# Mutating a minibinder against a hemerythrin domain-containing protein

Target, a hemerythrin domain-containing protein: MSRTIERLQADHREFLRVLAHMESAMDNCLQGEEIDRPLMREFVEYCSGHADTFHHPLEDQLFRCLLARDPQLAPVIRRLEQEHLELRWATRDLREMLDEMQARELVRRDRFLEAMGEYLGLYFHHIQSEEKELFIHARRLLTAEDNTWLDGWLNQAPETNFGHSEALPRLGAVIQAEA

Starting binder: RSELERELEEVDREIIRFLRENRRRRPNRPDPPDPDDFSLSDYFDPFDDSDYDFYDSAVVFYLMYAFGLSIENRRELRDLLREYRRIYRELRRQ

A model of the two together, with the target as the first chain:
């Protein structure tokens, strides 16, 4: 298995830990606690910064390789590529709602919590679909040339500060947790 | 065994009824699927730790999205899914 597939799966385990933490934060809000706006902003920054700039672009390259090897994967790949766009749009919408809540009071609370719940659900399902419908085929389908090409993309990836405690004081420990 | 199979069928029907009773069309989302087409086994944890409450919560949030459920439906749905999974695992061990 290529270093790229291993990296993408490690990213998924990290994402799932972050999503679980956000689910717990949602439970607290549903029980009456105030929304932890700095935490929600960190989550949005994590998703847009890591997922949009590193994880999804690398997956899109993997999708191209898998499609070239098995054209029957086209419907799944197109759906997952569309989901990358929907996640990006949803992340932007969440950011806008957080900005509005800073300018407004509790009127937007229920709308934000509903949108956040929908986002968590979409993300969980998206990750599960990638693992169960595509990543299970990678060892069988990818050639040595495909793996070399993908690892070249990984080597060129910009460094990120995800998990750095100064950048993400609330989520850093969750991101850095060992499985 | 036949007791566990009957219990599983009962919880499955209750989940389907719950989804049917609480599903709603939402703006800018696909229409909810037919609850009779739902299969819980499609949503087990891909990382092979099916004992954590985390996985049930993940499936709950996805179902709320897919069926247009309100956030107030969350707790009851989670309890139903936990009961289904508990019985399912008991049945598989036999």
């Amino acid at each position: 298995m290529s270093r790229t597939i291993e990296r993408l799966q490690a990213d998924h385990r990290e994402f799932l830990r972050v999503l679980a933490h956000m689910e717990s934060a949602m439970d607290n809000c549903l029980q009456g606690e105030e929304i932890d706006r700095p935490l929600m902003r960190e989550f949005v920054e994590y998703c847009s910064g890591h997922a949009d700039t590193f994880h999804h672009p690398l997956e899109d390259q993997l999708f191209r390789c898998l499609l070239a090897r098995d054209p029957q994967l086209a419907p799944v790949i197109r759906r997952l590529e569309q989901e990358h766009l929907e996640l990006r749009w949803a992340t932007r919408d969440l950011r806008e709602m957080l900005d509005e809540m800073q300018a407004r009071e509790l009127v937007r609370r229920d709308r934000f919590l509903e949108a956040m719940g929908e986002y968590l659900g979409l993300y969980f399902h998206h990750i599960q679909s990638e693992e169960k419908e595509l990543f299970i085929h990678a060892r069988r389908l990818l050639t040595a040339e495909d793996n070399t090409w993908l690892d070249g993309w990984l080597n060129q990836a910009p460094e990120t500060n995800f998990g750095h405690s100064e950048a993400l004081p609330r989520l850093g420990a969750v991101i850095q947790a060992e499985a | 065994r036949s007791e566990l199979e009957r219990e599983l069928e009962e919880v499955d029907r209750e989940i389907i009824r719950f989804l049917r009773e609480n599903r709603r069309r939402r703006p800018n989302r696909p229409d909810p699927p037919d609850p009779d087409d739902f299969s819980l086994s499609d949503y087990f944890d891909p990382f092979d730790d099916s004992d954590y409450d985390f996985y049930d919560s993940a499936v709950v949030f996805y179902l709320m999205y897919a069926f247009g459920l309100s956030i107030e439906n969350r707790r009851e749905l989670r309890d139903l899914l936990r009961e289904y999974r508990r019985i399912y695992r008991e049945l598989r061990r036999q």

All structures and binding effects described here are predicted by computer, not measured in a laboratory.

## The binder's third helix and its flanks

With leucine in place of Tyr55, leucine in place of Ala58 and tryptophan in place of Tyr65 in the binder, is binding stronger or weaker?

Stronger than the starting design's, by prediction, so this mutant becomes the incumbent, the design that further mutations build on. Leu58 keeps alanine's contact with target Phe124 and also reaches Leu19 and Ala20, plausibly filling out a hydrophobic patch. Position 55 gives up a hydrogen bond to target Gln128, while Trp65 rests on target Glu118 as tyrosine did. No single mutation can be credited.

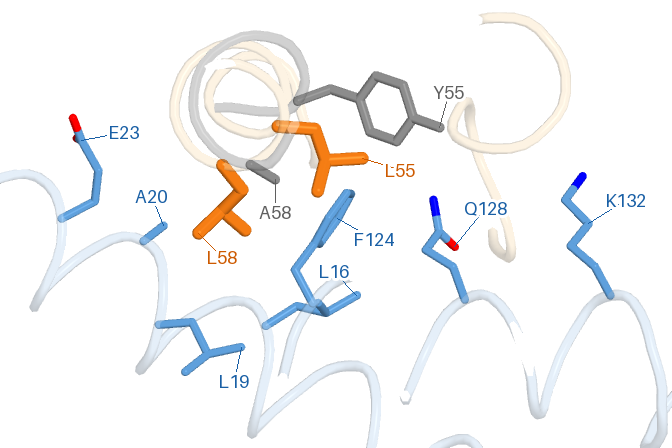
Leucines in place of Tyr55 and Ala58 near target Leu19, Ala20, Phe124 and Gln128, with old side chains gray, new ones orange and target residues blue. Throughout, dashed lines are the polar contacts of just the one model drawn; the discussion ignores those that don't recur across predictions.

Can I order a mutant with leucine in place of Phe47 and phenylalanine in place of Trp65 without worrying about losing binding?

No, binding is predicted to drop. In the incumbent, loop residue Phe47 lies against target Gln9, His12, Arg13, Leu16 and Glu131, and Trp65 against target Glu118. The smaller replacements may cover less surface, but the mutant cannot be placed reliably on the target, so its contacts are unknown.

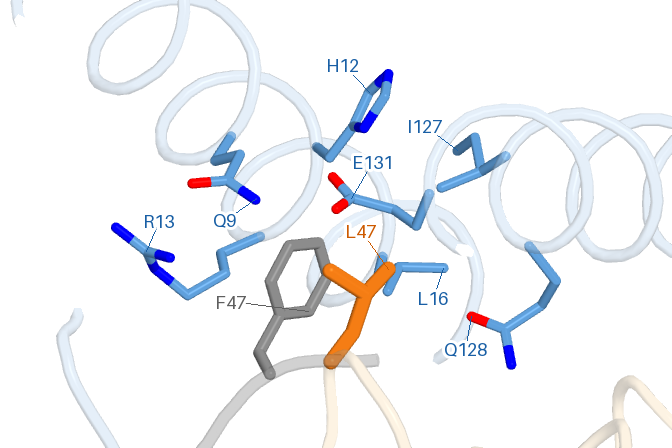
Leucine in place of Phe47, near target His12, Arg13, Leu16 and Glu131.

True or false: a mutant with asparagine in place of Leu58 and isoleucine in place of Val59 would outperform the incumbent in binding.

False, it is predicted to fall far short, and no dependable bound arrangement emerges. Both original side chains touch target Phe124. A polar amide probably suits that hydrophobic surface poorly, though the extra bulk at binder position 59 could also matter.

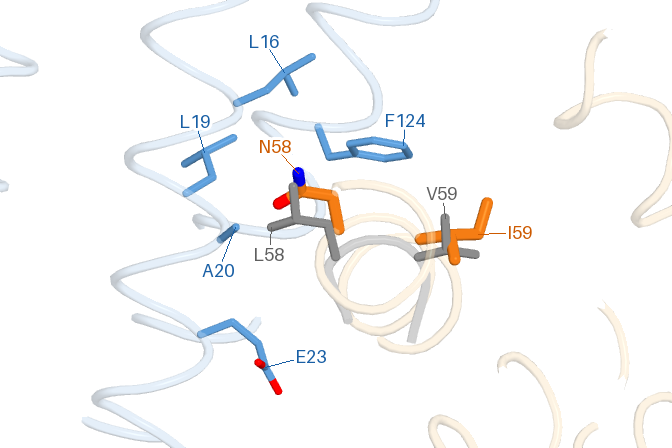
Asparagine in place of Leu58 and isoleucine in place of Val59, near target Leu19, Ala20 and Phe124.

Does putting leucine in place of both Phe61 and Ile71 weaken or strengthen binding?

It strengthens predicted binding, and both mutations are carried forward. Leu61 retains the ring's contacts with target Glu23, Met26 and Gly117 and adds Leu120, suggesting that a branched aliphatic chain fits better here. On the binder's fourth helix, Leu71 meets target Leu30 as isoleucine did. Their contributions cannot be separated.

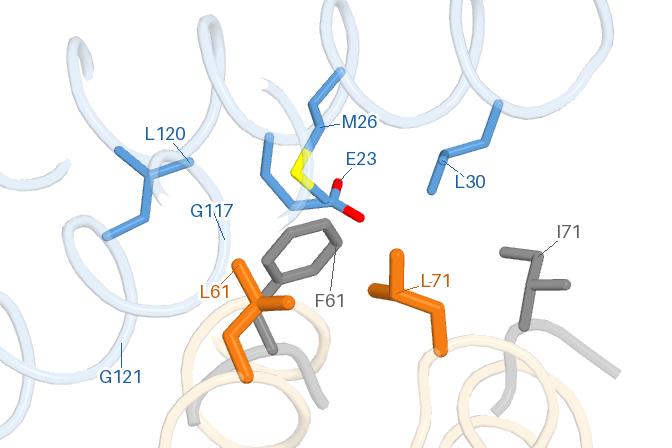
Leucines in place of Phe61 and Ile71, near target Met26, Leu30, Gly117 and Leu120.

If tyrosine went into the binder in place of Phe54, would the complex be more or less stable?

Less stable, as modelled. Phe54, on the third helix, lies across target Leu16, Arg17 and Ala20, whereas tyrosine keeps only Ala20. The sole chemical difference is a hydroxyl, which may be hard to accommodate against this largely nonpolar stretch.

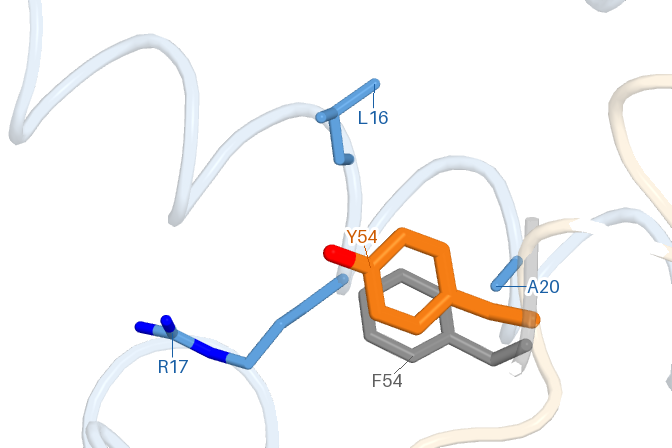
Tyrosine in place of Phe54, near target Leu16, Arg17 and Ala20.

Would glycine in place of Asp31, isoleucine in place of Tyr43 and proline in place of Leu58 likely compromise the binder's hold?

Yes, the predicted hold is far weaker, with no trustworthy placement on the target. In the incumbent, Asp31 has no lasting target contact, Tyr43 hydrogen-bonds to target His125, and Leu58 covers the hydrophobic patch. Proline at 58 could both distort the helix and uncover that patch, although the other mutations may share the blame.

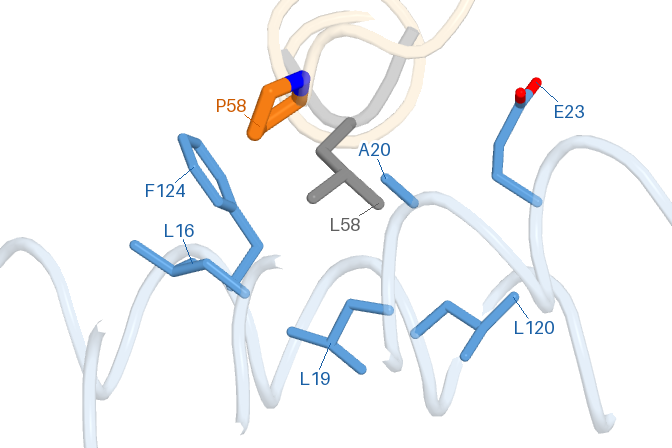
Proline in place of Leu58, near target Leu19, Ala20 and Phe124.

Which word fits binding with tyrosine in place of Pro46 and glutamate in place of Phe47: stronger or weaker?

Neither; it is predicted to be about equal, and the incumbent stays. Position 46 leaves target Gln128, and position 47 leaves target His12, Arg13, Leu16 and Glu131. The binder shifts, and its Arg26 and Arg29 form salt bridges with target Glu118 and Glu86, respectively. These may offset the lost loop contacts.

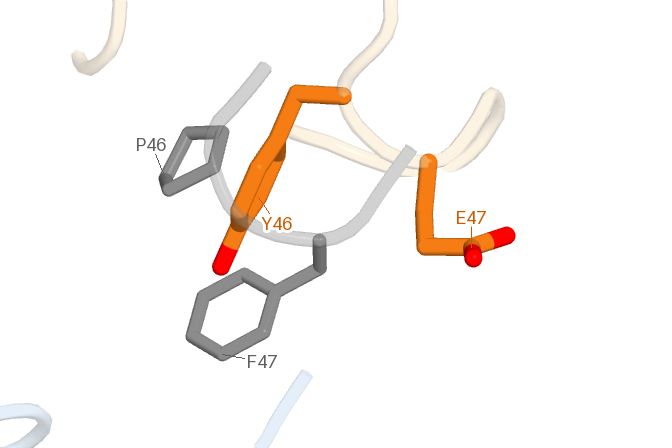
Tyrosine in place of Pro46 and glutamate in place of Phe47, with the old binder laid onto the new pose.

Can I order proline in place of Ser57 without fear of losing binding?

Yes, binding is expected to improve, and this mutant becomes the incumbent. Pro57 sits against target Glu23 as serine did. Neighbouring Leu58 gains target Glu23 and Leu120, and binder Tyr43 gains target Phe124, although binder Phe54 loses target Leu16 and Arg17. Proline often disrupts helices but can be tolerated near their beginnings, and its rigidity may help seat this one.

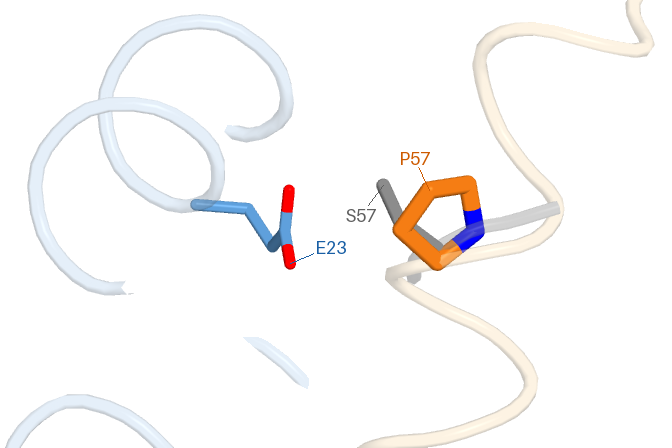
Proline in place of Ser57, beside target Glu23.

## Across the binder's helices and loops

True or false: tyrosines in place of Phe54 and Met64 would make a better binder than the incumbent.

False, computed binding is far worse. Tyr54 keeps the contact with target Ala20, and Tyr64 hydrogen-bonds to target Glu114, where methionine had no regular partner. Meanwhile binder Leu71 loses target Leu30. A new hydrogen bond need not be a net gain, since its partners must first give up bonds to water.

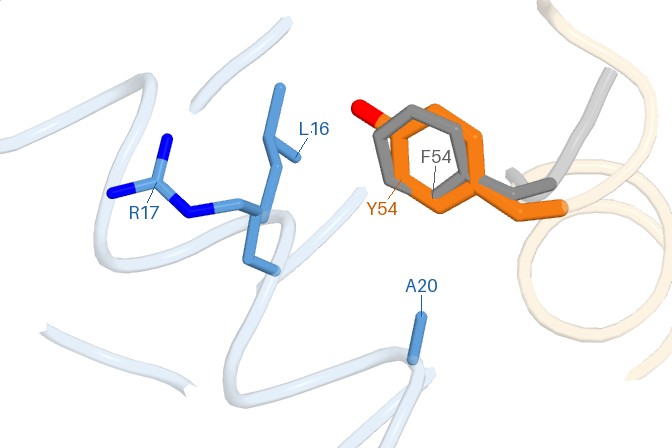
Tyrosine in place of Phe54, beside target Leu16, Arg17 and Ala20.

Do valine in place of Phe47, lysine in place of Arg74 and proline in place of Arg78 weaken or strengthen binding?

They greatly weaken it in the prediction. Lys74 preserves the salt bridges to target Glu23 and Asp27, but Pro78 loses arginine's bridge to Asp27 and may disturb the fourth helix. Val47 keeps none of the ring's contacts, and binder Tyr43 no longer rests against target Phe124, His125 and Gln128. Any of these losses could contribute.

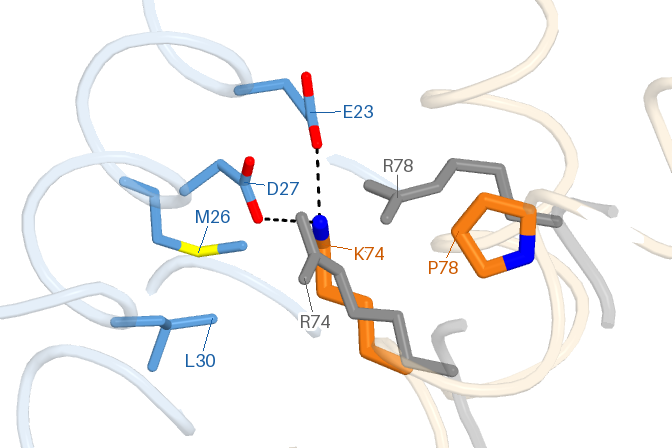
Lysine in place of Arg74 and proline in place of Arg78, near target Glu23 and Asp27.

With isoleucine in place of Tyr43 and tyrosine in place of Met64, would the complex be more or less stable?

Less stable, by prediction. Tyr43, on the binder's second helix, touches target Phe124, His125 and Gln128 and hydrogen-bonds to the histidine. Isoleucine, lacking both ring and hydroxyl, holds none of these. Tyr64 meets target Glu23 as the binder moves, and binder Phe54 and Leu55 lose hydrophobic contacts. Either mutation might drive the movement.

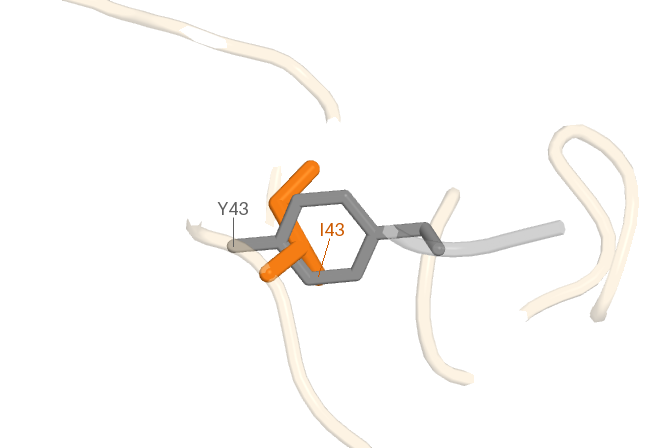
Isoleucine in place of Tyr43, with the old binder superimposed on the new pose.

Would glutamine in place of Phe54 and valine in place of Leu58 likely compromise the hold on the target?

Yes, the expected loss is large, and the bound arrangement becomes uncertain. The incumbent's Phe54 touches target Ala20, while its Leu58 spans target Leu19, Ala20, Glu23, Leu120 and Phe124. Glutamine is polar, and valine is shorter than leucine and less suited to helices, so both could erode this hydrophobic face.

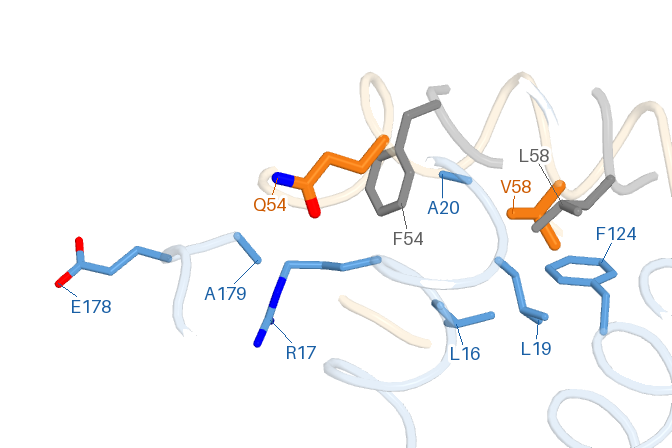
Glutamine in place of Phe54 and valine in place of Leu58, near target Leu16, Leu19, Ala20 and Phe124.

Pick the word for binding with glycine in place of Asp31 and tyrosine in place of Met64: stronger or weaker?

Weaker, and by a wide predicted margin. Neither position engages the target consistently before or after, though binder Leu58 slips off target Leu120. The contacts do little to explain so large a drop.

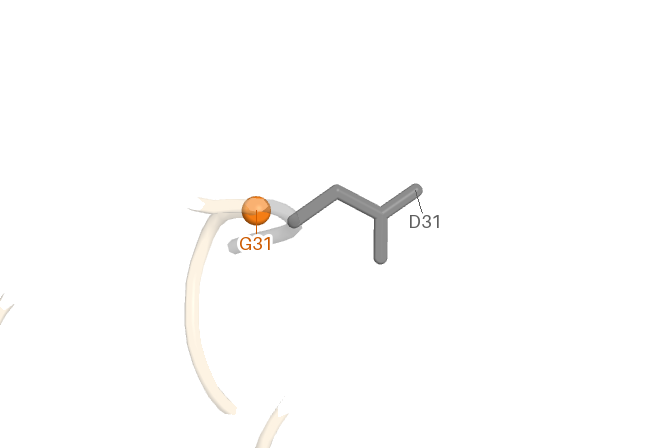
Glycine in place of Asp31, with the old binder overlaid on the new pose.

Can I order glutamate in place of Asp42, asparagine in place of Asp45 and isoleucine in place of Tyr62 without risking binding?

No, predicted binding drops sharply. Position 42 moves its backbone hydrogen bond from target Gln128 to Lys132, while position 45 loses its own to Lys132. Ile62 touches target Phe124 and His125 but lacks tyrosine's contact with Gly121 and hydrogen bond to His125. Binder Tyr43 also loses contacts there, so poorer aromatic cover around target His125 is one plausible cause.

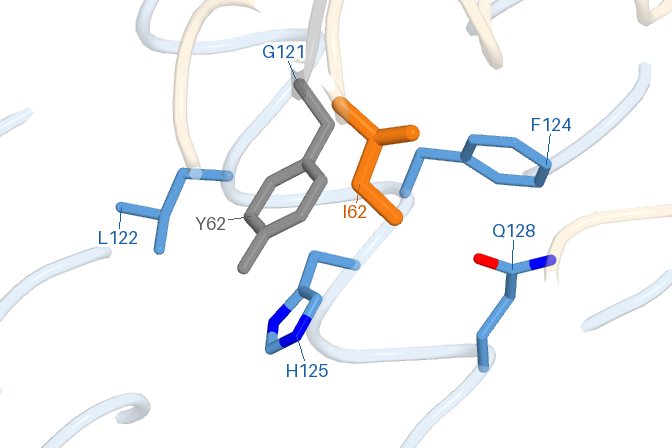
Isoleucine in place of Tyr62, near target Gly121, Phe124 and His125.

True or false: a mutant with leucine in place of Phe38 and alanine in place of Val59 would outperform the incumbent.

True, it is predicted to bind better, and both mutations are kept. Loop position 38 has no persistent target contact either way, and Ala59 still touches target Phe124. Binder Asp42 gains a salt bridge to target Lys132 and binder Phe54 regains target Leu16, although Leu58 loses some contacts and Tyr62 its hydrogen bond. The smaller alanine may let the helix settle differently, but an indirect effect of Leu38 is also possible.

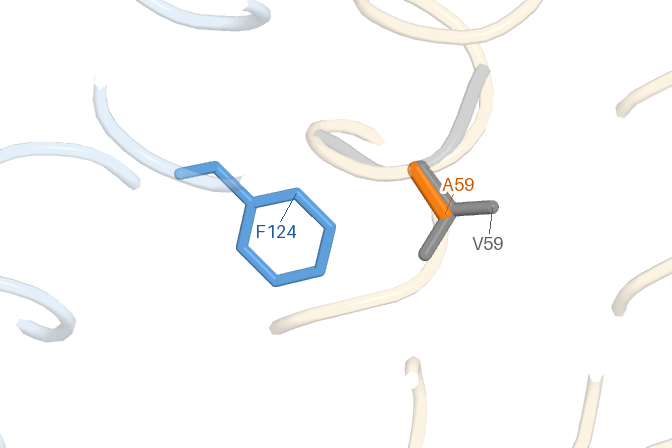
Alanine in place of Val59, beside target Phe124.

Does isoleucine in place of Val11, together with tyrosines in place of Phe54 and Met64, weaken or strengthen binding?

It weakens modelled binding greatly. Position 11, in the first helix, has no regular target partner in either form. Tyr54 loses phenylalanine's contacts with target Leu16, Arg17 and Ala20, while Tyr64 reaches target Glu23. The binder changes position, and its Asp42 loses the bridge to target Lys132.

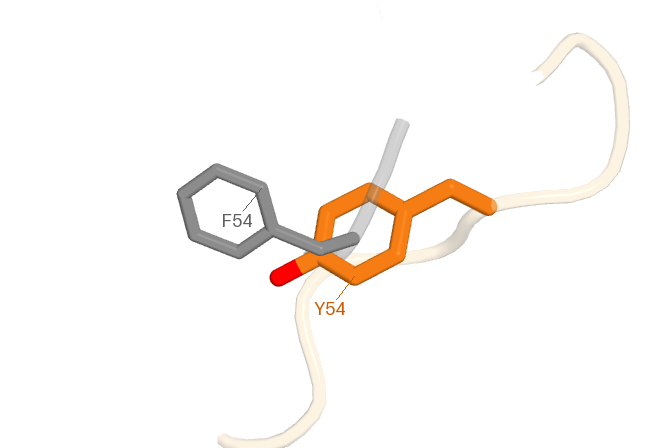
Tyrosine in place of Phe54, with the old binder laid onto the new pose.

If only the tyrosines in place of Phe54 and Met64 went into the incumbent, would the complex be more or less stable?

Far less stable, as computed. The binder again moves, with Tyr54 disengaged and Tyr64 against target Glu23. Because this happens with Val11 intact, the tyrosine pair is enough to cause the loss.

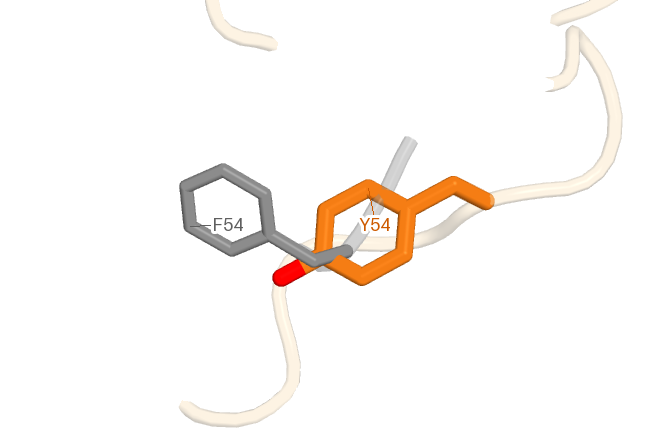
Tyrosine in place of Phe54, with the old binder superimposed on the new pose.

## The whole interface

The best design overall carries Leu38, Leu55, Pro57, Leu58, Ala59, Leu61, Trp65 and Leu71. It is predicted to bind far better than the starting binder, and its interface is modelled with confidence.

Final binder: RSELERELEEVDREIIRFLRENRRRRPNRPDPPDPDDLSLSDYFDPFDDSDYDFLDPLAVLYLMWAFGLSLENRRELRDLLREYRRIYRELRRQ

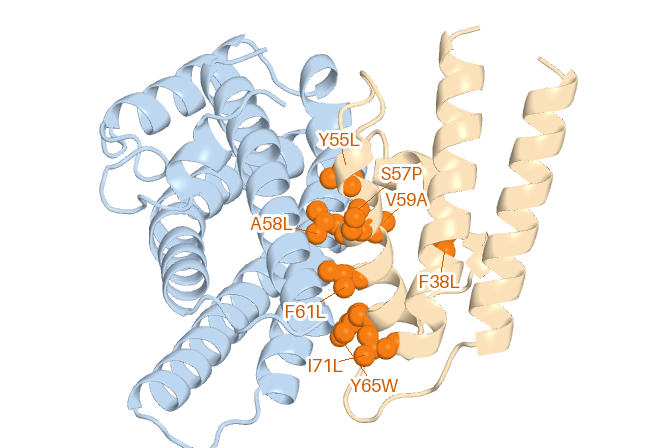
The final complex, with the target pale blue, the binder pale orange and side chains that differ from the start as orange spheres.

The predictions favor a hydrophobic face on the binder's third helix. Phe54, Leu55, Leu58 and Leu61 cover target Leu16, Leu19, Ala20, Met26, Leu120 and Phe124, and a small alanine suffices at 59. Pro57 is the only improvement shown by a lone mutation.

Around that face, they favor aromatic side chains: binder Tyr43 and Tyr62 beside target His125, and Trp65 against target Glu118 and Leu122. Binder Phe47 suits the surface at target His12 and Leu16, though one repositioned mutant ties without it. Complementary charges complete the interface, pairing binder Arg74 with target Glu23 and Asp27, binder Arg29 with Glu118, binder Asp42 with Lys132, and binder Asp49 with Arg13.

The predictions argue most directly against tyrosine at binder position 54. On the less certain evidence of combined mutations, they also disfavor tyrosine at 64, isoleucine at 43 or 62, glycine at 31, proline at 78, and asparagine, valine or proline in place of Leu58.